# Nanobody designs against Salicibibacter halophilus dUTPase

Target, dUTPase from Salicibibacter halophilus: MERLQRRGGDLMDLQKLLETQRELDESIIEKHNLQGMDRLPFLFQALIVELGEVQNDWRGFKFWSNDPNPREGLLEEYVDVTHFFLSIAIHQGWEKALFLYEEQVDGAIEEVEAKEDVSETFIELNNMITESYMKRESEEKIISYTLPEYFFRMAWGVFLAIGKEAFGFTLEQVEEAYFEKNQVNHERQANGY

Starting nanobody (VHH), numbered sequentially along the chain: QVQLVESGGGLVQPGGSLRLSCAASGFTIRKNRMSWVRQAPGEGFEWVSSIGLLGRTYDGDSAKGRFTTSRDDAKNTLYLQMSNLQPEDTGVYYCATHRNFLPGEGYGSWGQGTQVTVSS

All structures and binding outcomes here came from computed predictions of the interface, and none was measured.

## The CDR3 and CDR2 loops

Substituting Phe101 to Leu in the nanobody's CDR3 gave a poorer predicted binder than the starting design. The phenylalanine had rested against the target's Ala108, Glu111, Met128, Met154 and Val158, a largely nonpolar patch. Leucine no longer reached Ala108 or Met154, and the binder's Leu53 lost a backbone hydrogen bond to target Glu110. The smaller side chain probably left the patch underfilled.

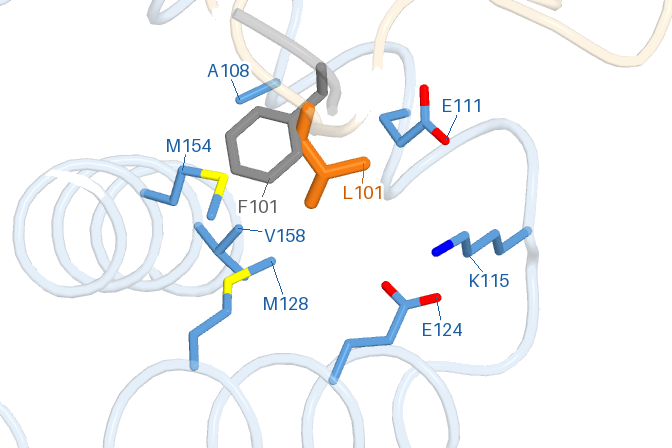
Phe101 to Leu near target Ala108, Met128, Met154 and Val158, with the old side chain in gray, the new one in orange and target residues in blue. Throughout, dashed lines are the polar contacts of just the one model drawn; the text follows the consensus of the predictions, so the two can differ.

In CDR2, Leu54 to Gln also made a poorer predicted binder. Leucine had lain against target Glu110, Glu113 and Ala114, whereas glutamine lost touch with Glu113. Its backbone hydrogen bond to Glu110 survived, but those from the neighboring binder residues Leu53 and Gly55 did not. A nonpolar side chain here may help seat the whole loop on the helix.

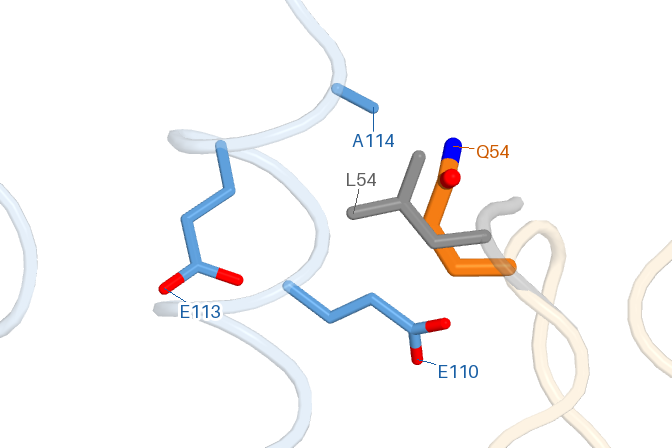
Leu54 to Gln beside target Glu110, Glu113 and Ala114.

With Asn100 to Ala in CDR3, the design was neither a better nor a poorer predicted binder, and the substitution was not kept. Alanine touched target Tyr150 and Met154 just as asparagine had, suggesting that the amide added little.

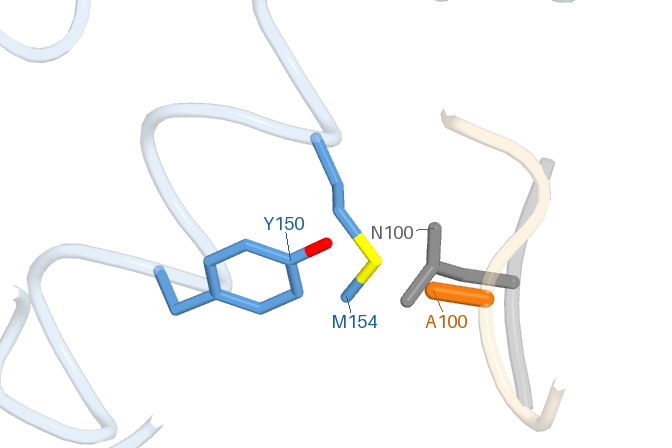
Asn100 to Ala beside target Tyr150 and Met154.

## CDR1 and the target helix around Gly107

Arg33 to Tyr, in CDR1, produced a better predicted binder and became the best design so far. Arginine had formed a salt bridge with target Glu111. Tyrosine instead lay against target Gly107 and hydrogen bonded to the backbone of Gly107 and Glu111. Elsewhere, the binder's Leu102 gained contact with target Leu100, while its Tyr58 stopped packing against Glu110. Glycine leaves a helix backbone exposed, so a ring with a hydroxyl may have suited this spot better than a flexible charge.

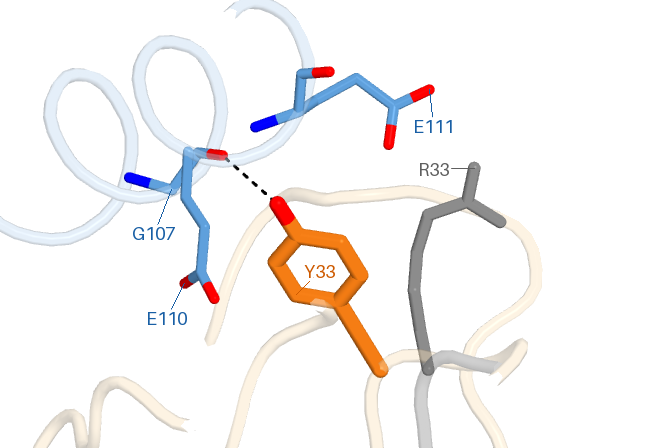
Arg33 to Tyr near target Gly107, Glu110 and Glu111.

Made together on the Tyr33 design, Arg56 to Glu, Tyr58 to Lys and Leu102 to Phe gave a much poorer predicted binder. No reliable bound arrangement emerged. In CDR2, Arg56 had paired with target Glu113, and Tyr58 had covered target Glu103, Asp106 and Gly107; in CDR3, Leu102 had touched target Leu100 and Gln104. A glutamate facing such an acidic helix could have been repelled, but the effects of the substitutions could not be separated.

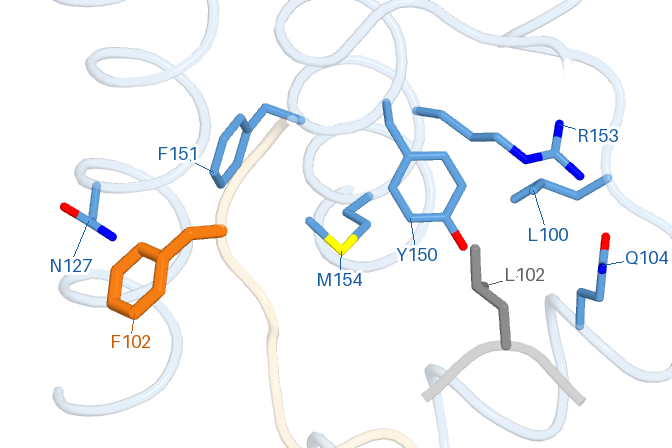
Leu102 to Phe, with the variant laid onto the earlier design's pose, near target Leu100, Gln104, Arg153 and Met154.

A much poorer predicted binder also came from Pro103 to Gly in CDR3. Proline had sat against target Glu103, Gln104 and Gly107, with a backbone hydrogen bond to Gln104, and glycine made no consistent contact. Nearby, the binder's Phe101 traded target Met128 for Gln104 and Gly157. Losing the ring probably removed both a contact surface and a restraint on the loop's shape.

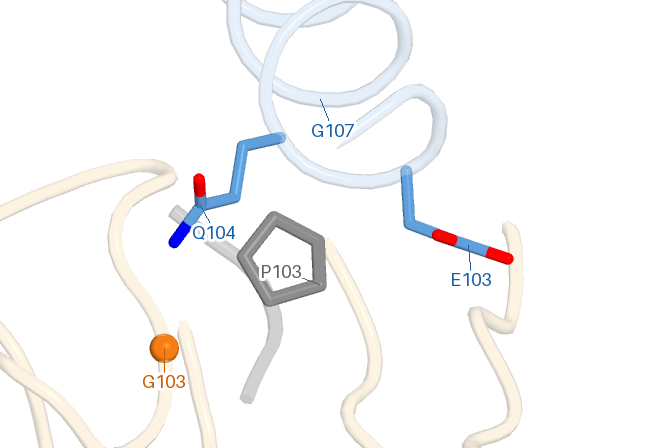
Pro103 to Gly beside target Glu103, Gln104 and Gly107.

## CDR2 around target Glu110

Arg56 to Ser left the nanobody a much poorer predicted binder than the best design so far. Arginine had lain along target Glu110, hydrogen bonded to it through the backbone and formed a salt bridge with Glu113. Serine only grazed Glu110, the nanobody shifted on the target, and binder Leu53 lost its backbone bond to Glu110. A short, neutral side chain seemed a poor match for this acidic surface.

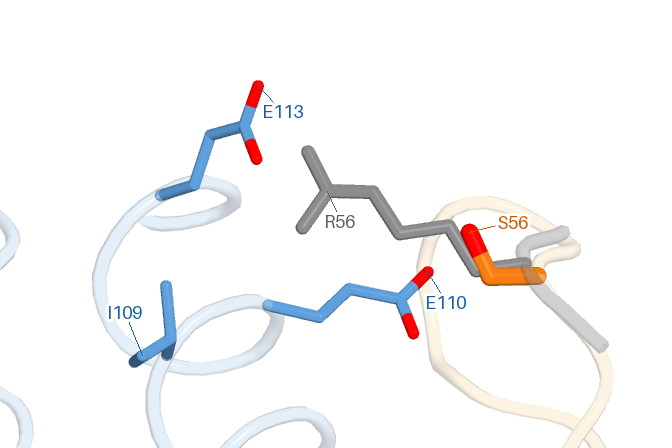
Arg56 to Ser near target Ile109, Glu110 and Glu113.

The design carrying Leu53 to Phe was a much poorer predicted binder too. Phenylalanine kept leucine's backbone hydrogen bond to target Glu110 and its contact with Ala114. The only loss was a hydrogen bond from binder Tyr58 to the backbone of target Asp106, so the contacts did not explain the size of the drop.

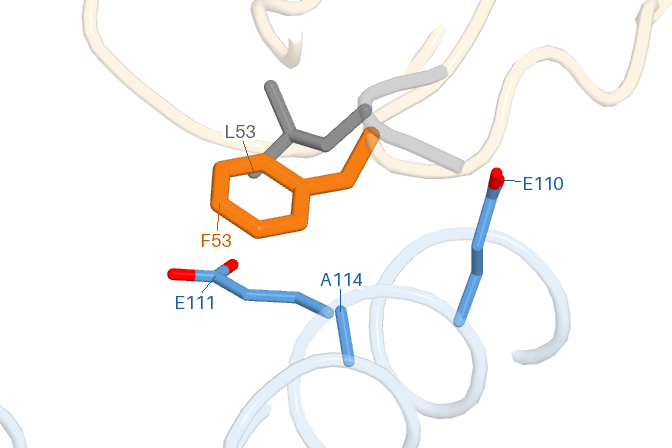
Leu53 to Phe near target Glu110, Glu111 and Ala114.

Changing Gly52 to Arg, also in CDR2, gave a much poorer predicted binder. Glycine had only brushed target Glu110, and with arginine the complex could not be modelled with confidence. Although the charge complemented the helix, there may have been no room for a large side chain.

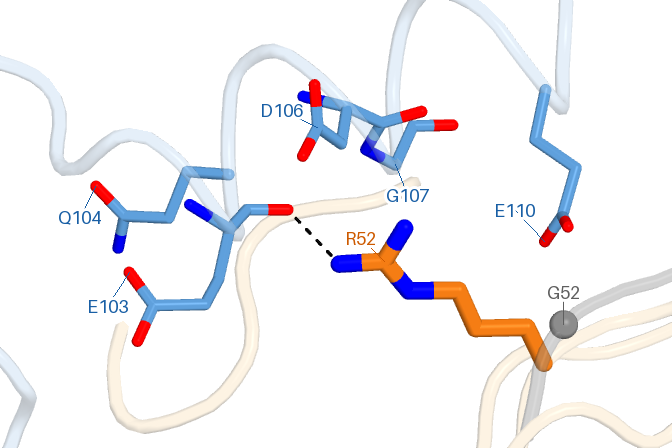
Gly52 to Arg near target Asp106, Gly107 and Glu110.

## Both sides of the interface

Arg56 to Lys, Leu102 to Thr and Glu105 to Trp together yielded a much poorer predicted binder, again without a dependable placement on the target. The binder's Glu105, in CDR3, had hydrogen bonded to target Gln104 and Tyr150, touched Ile143 and Tyr150, and formed a salt bridge with Arg153. Tryptophan could not supply that charge, and threonine offered less nonpolar surface than leucine, while lysine preserved the charge at position 56. No single substitution could be blamed.

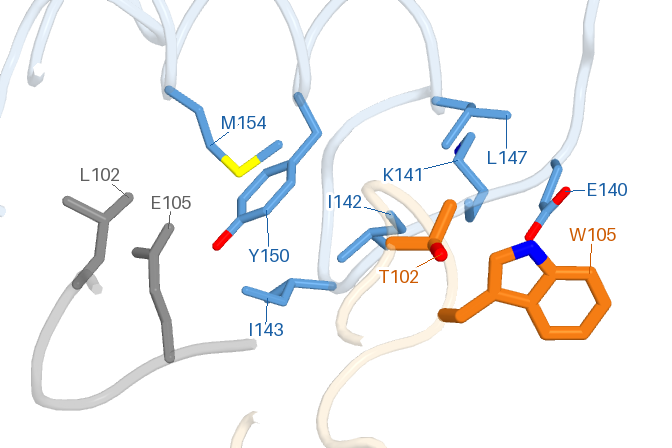
Glu105 to Trp and Leu102 to Thr, with the variant laid onto the earlier design's pose, near target Ile142, Ile143, Tyr150 and Met154.

Combining Leu53 to Gly, Gly55 to Ala and Leu102 to Ile also resulted in a much poorer predicted binder. Binder positions 53 and 55 lost their backbone hydrogen bonds to target Glu110, and position 53 no longer touched Ala114. Isoleucine kept target Gln104 but exchanged Leu100 for Met154. A loosened CDR2 grip was a plausible cause, though this design did not isolate it.

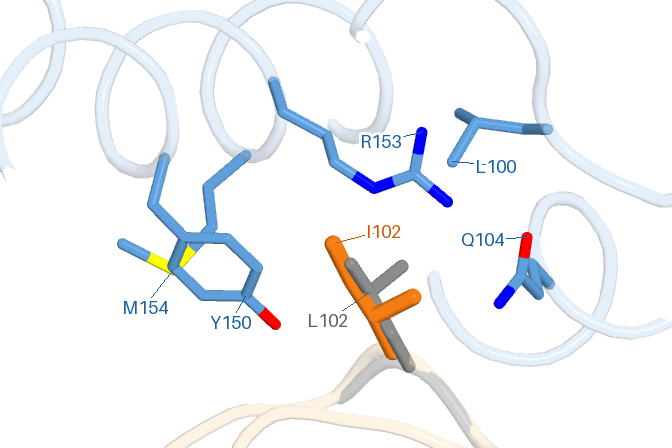
Leu102 to Ile near target Leu100, Gln104 and Met154.

On its own, Tyr58 to Ser made a much poorer predicted binder. Tyrosine had stretched across target Glu103, Asp106 and Gly107 and hydrogen bonded to Glu110 and the Asp106 backbone. Serine retained only the contact with Glu103, and binder Leu102 and Pro103 lost contacts as well. The hydroxyl apparently needed the ring to carry it within reach of its partners.

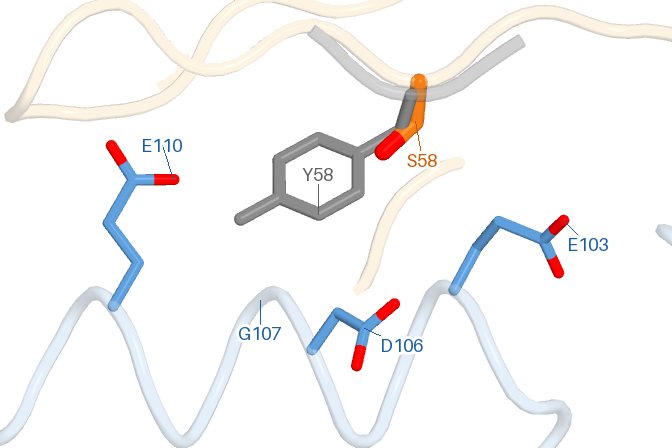
Tyr58 to Ser near target Glu103, Asp106, Gly107 and Glu110.

Leu102 to Phe, this time alone, gave a better predicted binder and joined Tyr33 in the best design so far. Phenylalanine kept leucine's contacts with target Leu100 and Gln104 and extended to Arg153, Met154 and Gly157. The broader ring probably filled the space between the helices more fully, outweighing binder Pro103's loss of packing and hydrogen bonding with Gln104. This also pointed to the CDR2 substitutions as the trouble in the earlier combination containing Phe102.

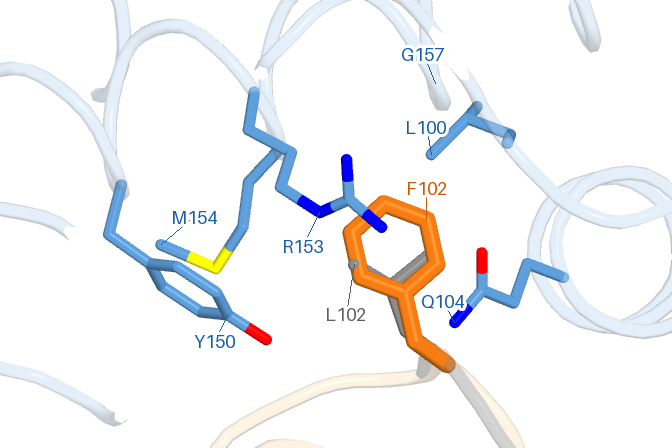
Leu102 to Phe among target Leu100, Gln104, Arg153, Met154 and Gly157.

Against this Tyr33 and Phe102 design, Leu53 to Lys, Arg56 to Tyr and Asn100 to Leu together made a much poorer predicted binder. Lys53 gained a salt bridge with target Glu111, but left Ala114 and came close to the like charge of target Lys115. Tyr56 replaced the salt bridge to Glu113 with a hydrogen bond and lost the backbone bond to Glu110. Leucine at position 100 still touched target Tyr150 and Met154, without the hydrogen bond to Tyr150 that asparagine made in the best design so far. Any of these changes could have contributed.

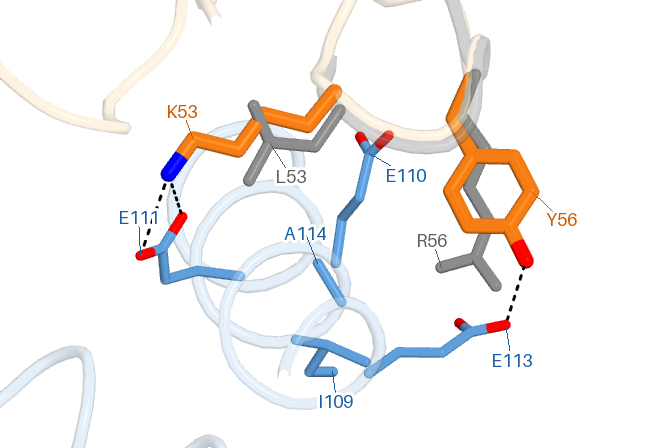
Arg56 to Tyr and Leu53 to Lys near target Glu110, Glu111, Glu113 and Ala114.

## The CDR3 contact with Met154 and the CDR2 contact with Glu110

Adding a hydroxyl, through Phe102 to Tyr, gave a poorer predicted binder. The ring still met target Leu100, Gln104, Arg153 and Met154, and tyrosine hydrogen bonded to the backbone of Arg153 and Gly157 in place of packing against Gly157. Those bonds may not have repaid the cost of burying a polar group in a snug site.

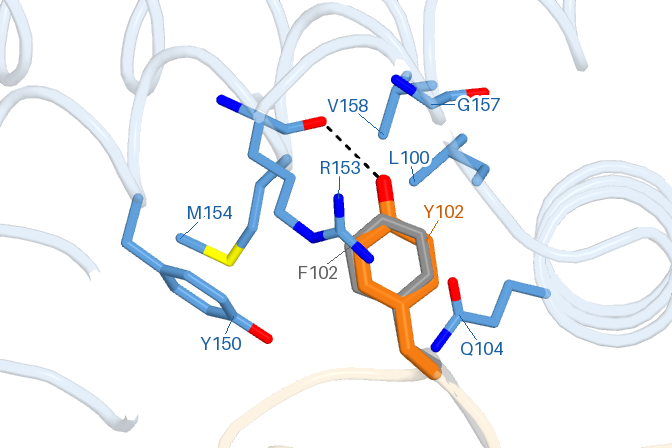
Phe102 to Tyr among target Leu100, Gln104, Arg153, Met154 and Gly157.

Arg56 to Lys alone gave about as good a predicted binder as the best design so far, and arginine was retained. Lysine still lay along target Glu110 but lacked the backbone hydrogen bond to it and the salt bridge with Glu113, and binder Tyr58 lost contact with target Glu103. Set beside the serine result, this suggested that length and positive charge mattered more than those particular bonds.

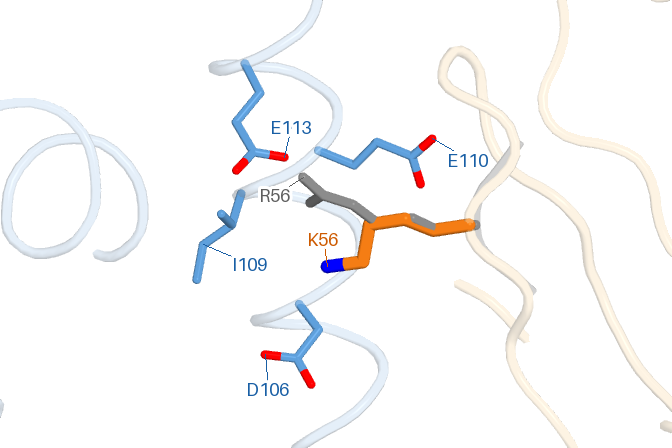
Arg56 to Lys near target Asp106, Glu110 and Glu113.

With Gly52 to Tyr, the nanobody was a much poorer predicted binder. The new ring pressed against target Gly107 and Glu110, where glycine had made almost no contact. Binder Tyr33 lost its hold on Gly107 and on the Glu111 backbone, forming a different hydrogen bond to Glu111. As with arginine at position 52, crowding was a likely explanation.

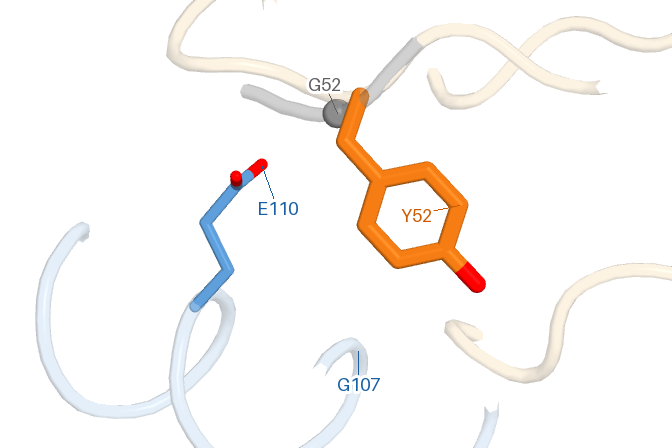
Gly52 to Tyr beside target Gly107 and Glu110.

His98 to Gln, Arg99 to Leu and Asn100 to Thr, all in CDR3, together produced a better predicted binder, and all were kept. Position 98 made no lasting target contact before or after, and Leu99 just grazed target Ile142, where arginine had made no stable contact. Thr100 stayed against target Tyr150 and Met154 without asparagine's hydrogen bond. Binder Tyr33 and Pro103 left target Gly107 as Phe101 reached it, while Tyr33 gained a hydrogen bond to Glu111 and Pro103 regained contact with Gln104. The loop may have settled differently, but the contacts did not clearly explain the gain or credit any one substitution.

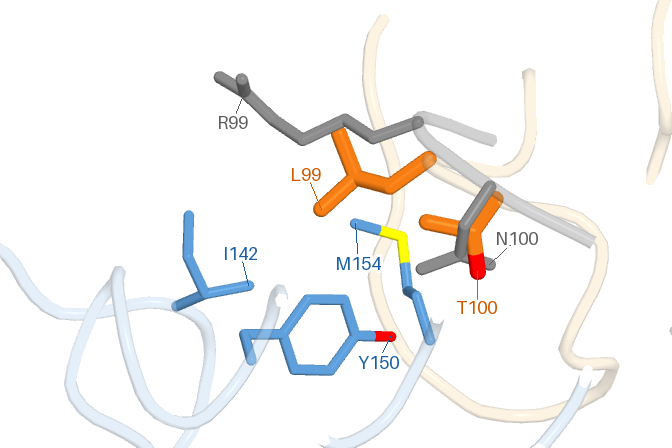
Asn100 to Thr and Arg99 to Leu near target Ile142, Tyr150 and Met154.

## The whole interface

The best design overall carried Arg33 to Tyr, His98 to Gln, Arg99 to Leu, Asn100 to Thr and Leu102 to Phe. It was a much better predicted binder than the starting nanobody, and its interface was modelled with confidence.

Final sequence: QVQLVESGGGLVQPGGSLRLSCAASGFTIRKNYMSWVRQAPGEGFEWVSSIGLLGRTYDGDSAKGRFTTSRDDAKNTLYLQMSNLQPEDTGVYYCATQLTFFPGEGYGSWGQGTQVTVSS

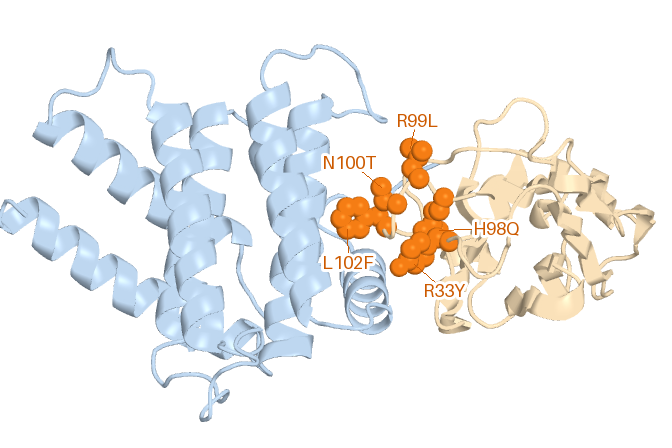
The whole final complex, with the target in pale blue, the binder in pale orange and the side chains that differ from the start as orange spheres.

Around target Met154, the predictions favored phenylalanine at binder positions 101 and 102, over leucine at either and over tyrosine at 102. Proline at 103 appeared to support this loop. Position 100 tolerated alanine, and threonine there belonged to a favorable combination with Gln98 and Leu99. The binder's Glu105 paired with target Arg153, though it was never changed alone.

Along the acidic target helix, the predictions favored tyrosine at binder positions 33 and 58, leucine at 53 and 54, and a long, positive side chain at 56, with the CDR2 backbone hydrogen bonded to target Glu110. They argued against bulky replacements for the binder's Gly52 or Leu53, and against shrinking positions 56, 58, 101 or 103. Added hydrogen bonds or salt bridges did not guarantee a better predicted binder, and close fit seemed to count for more.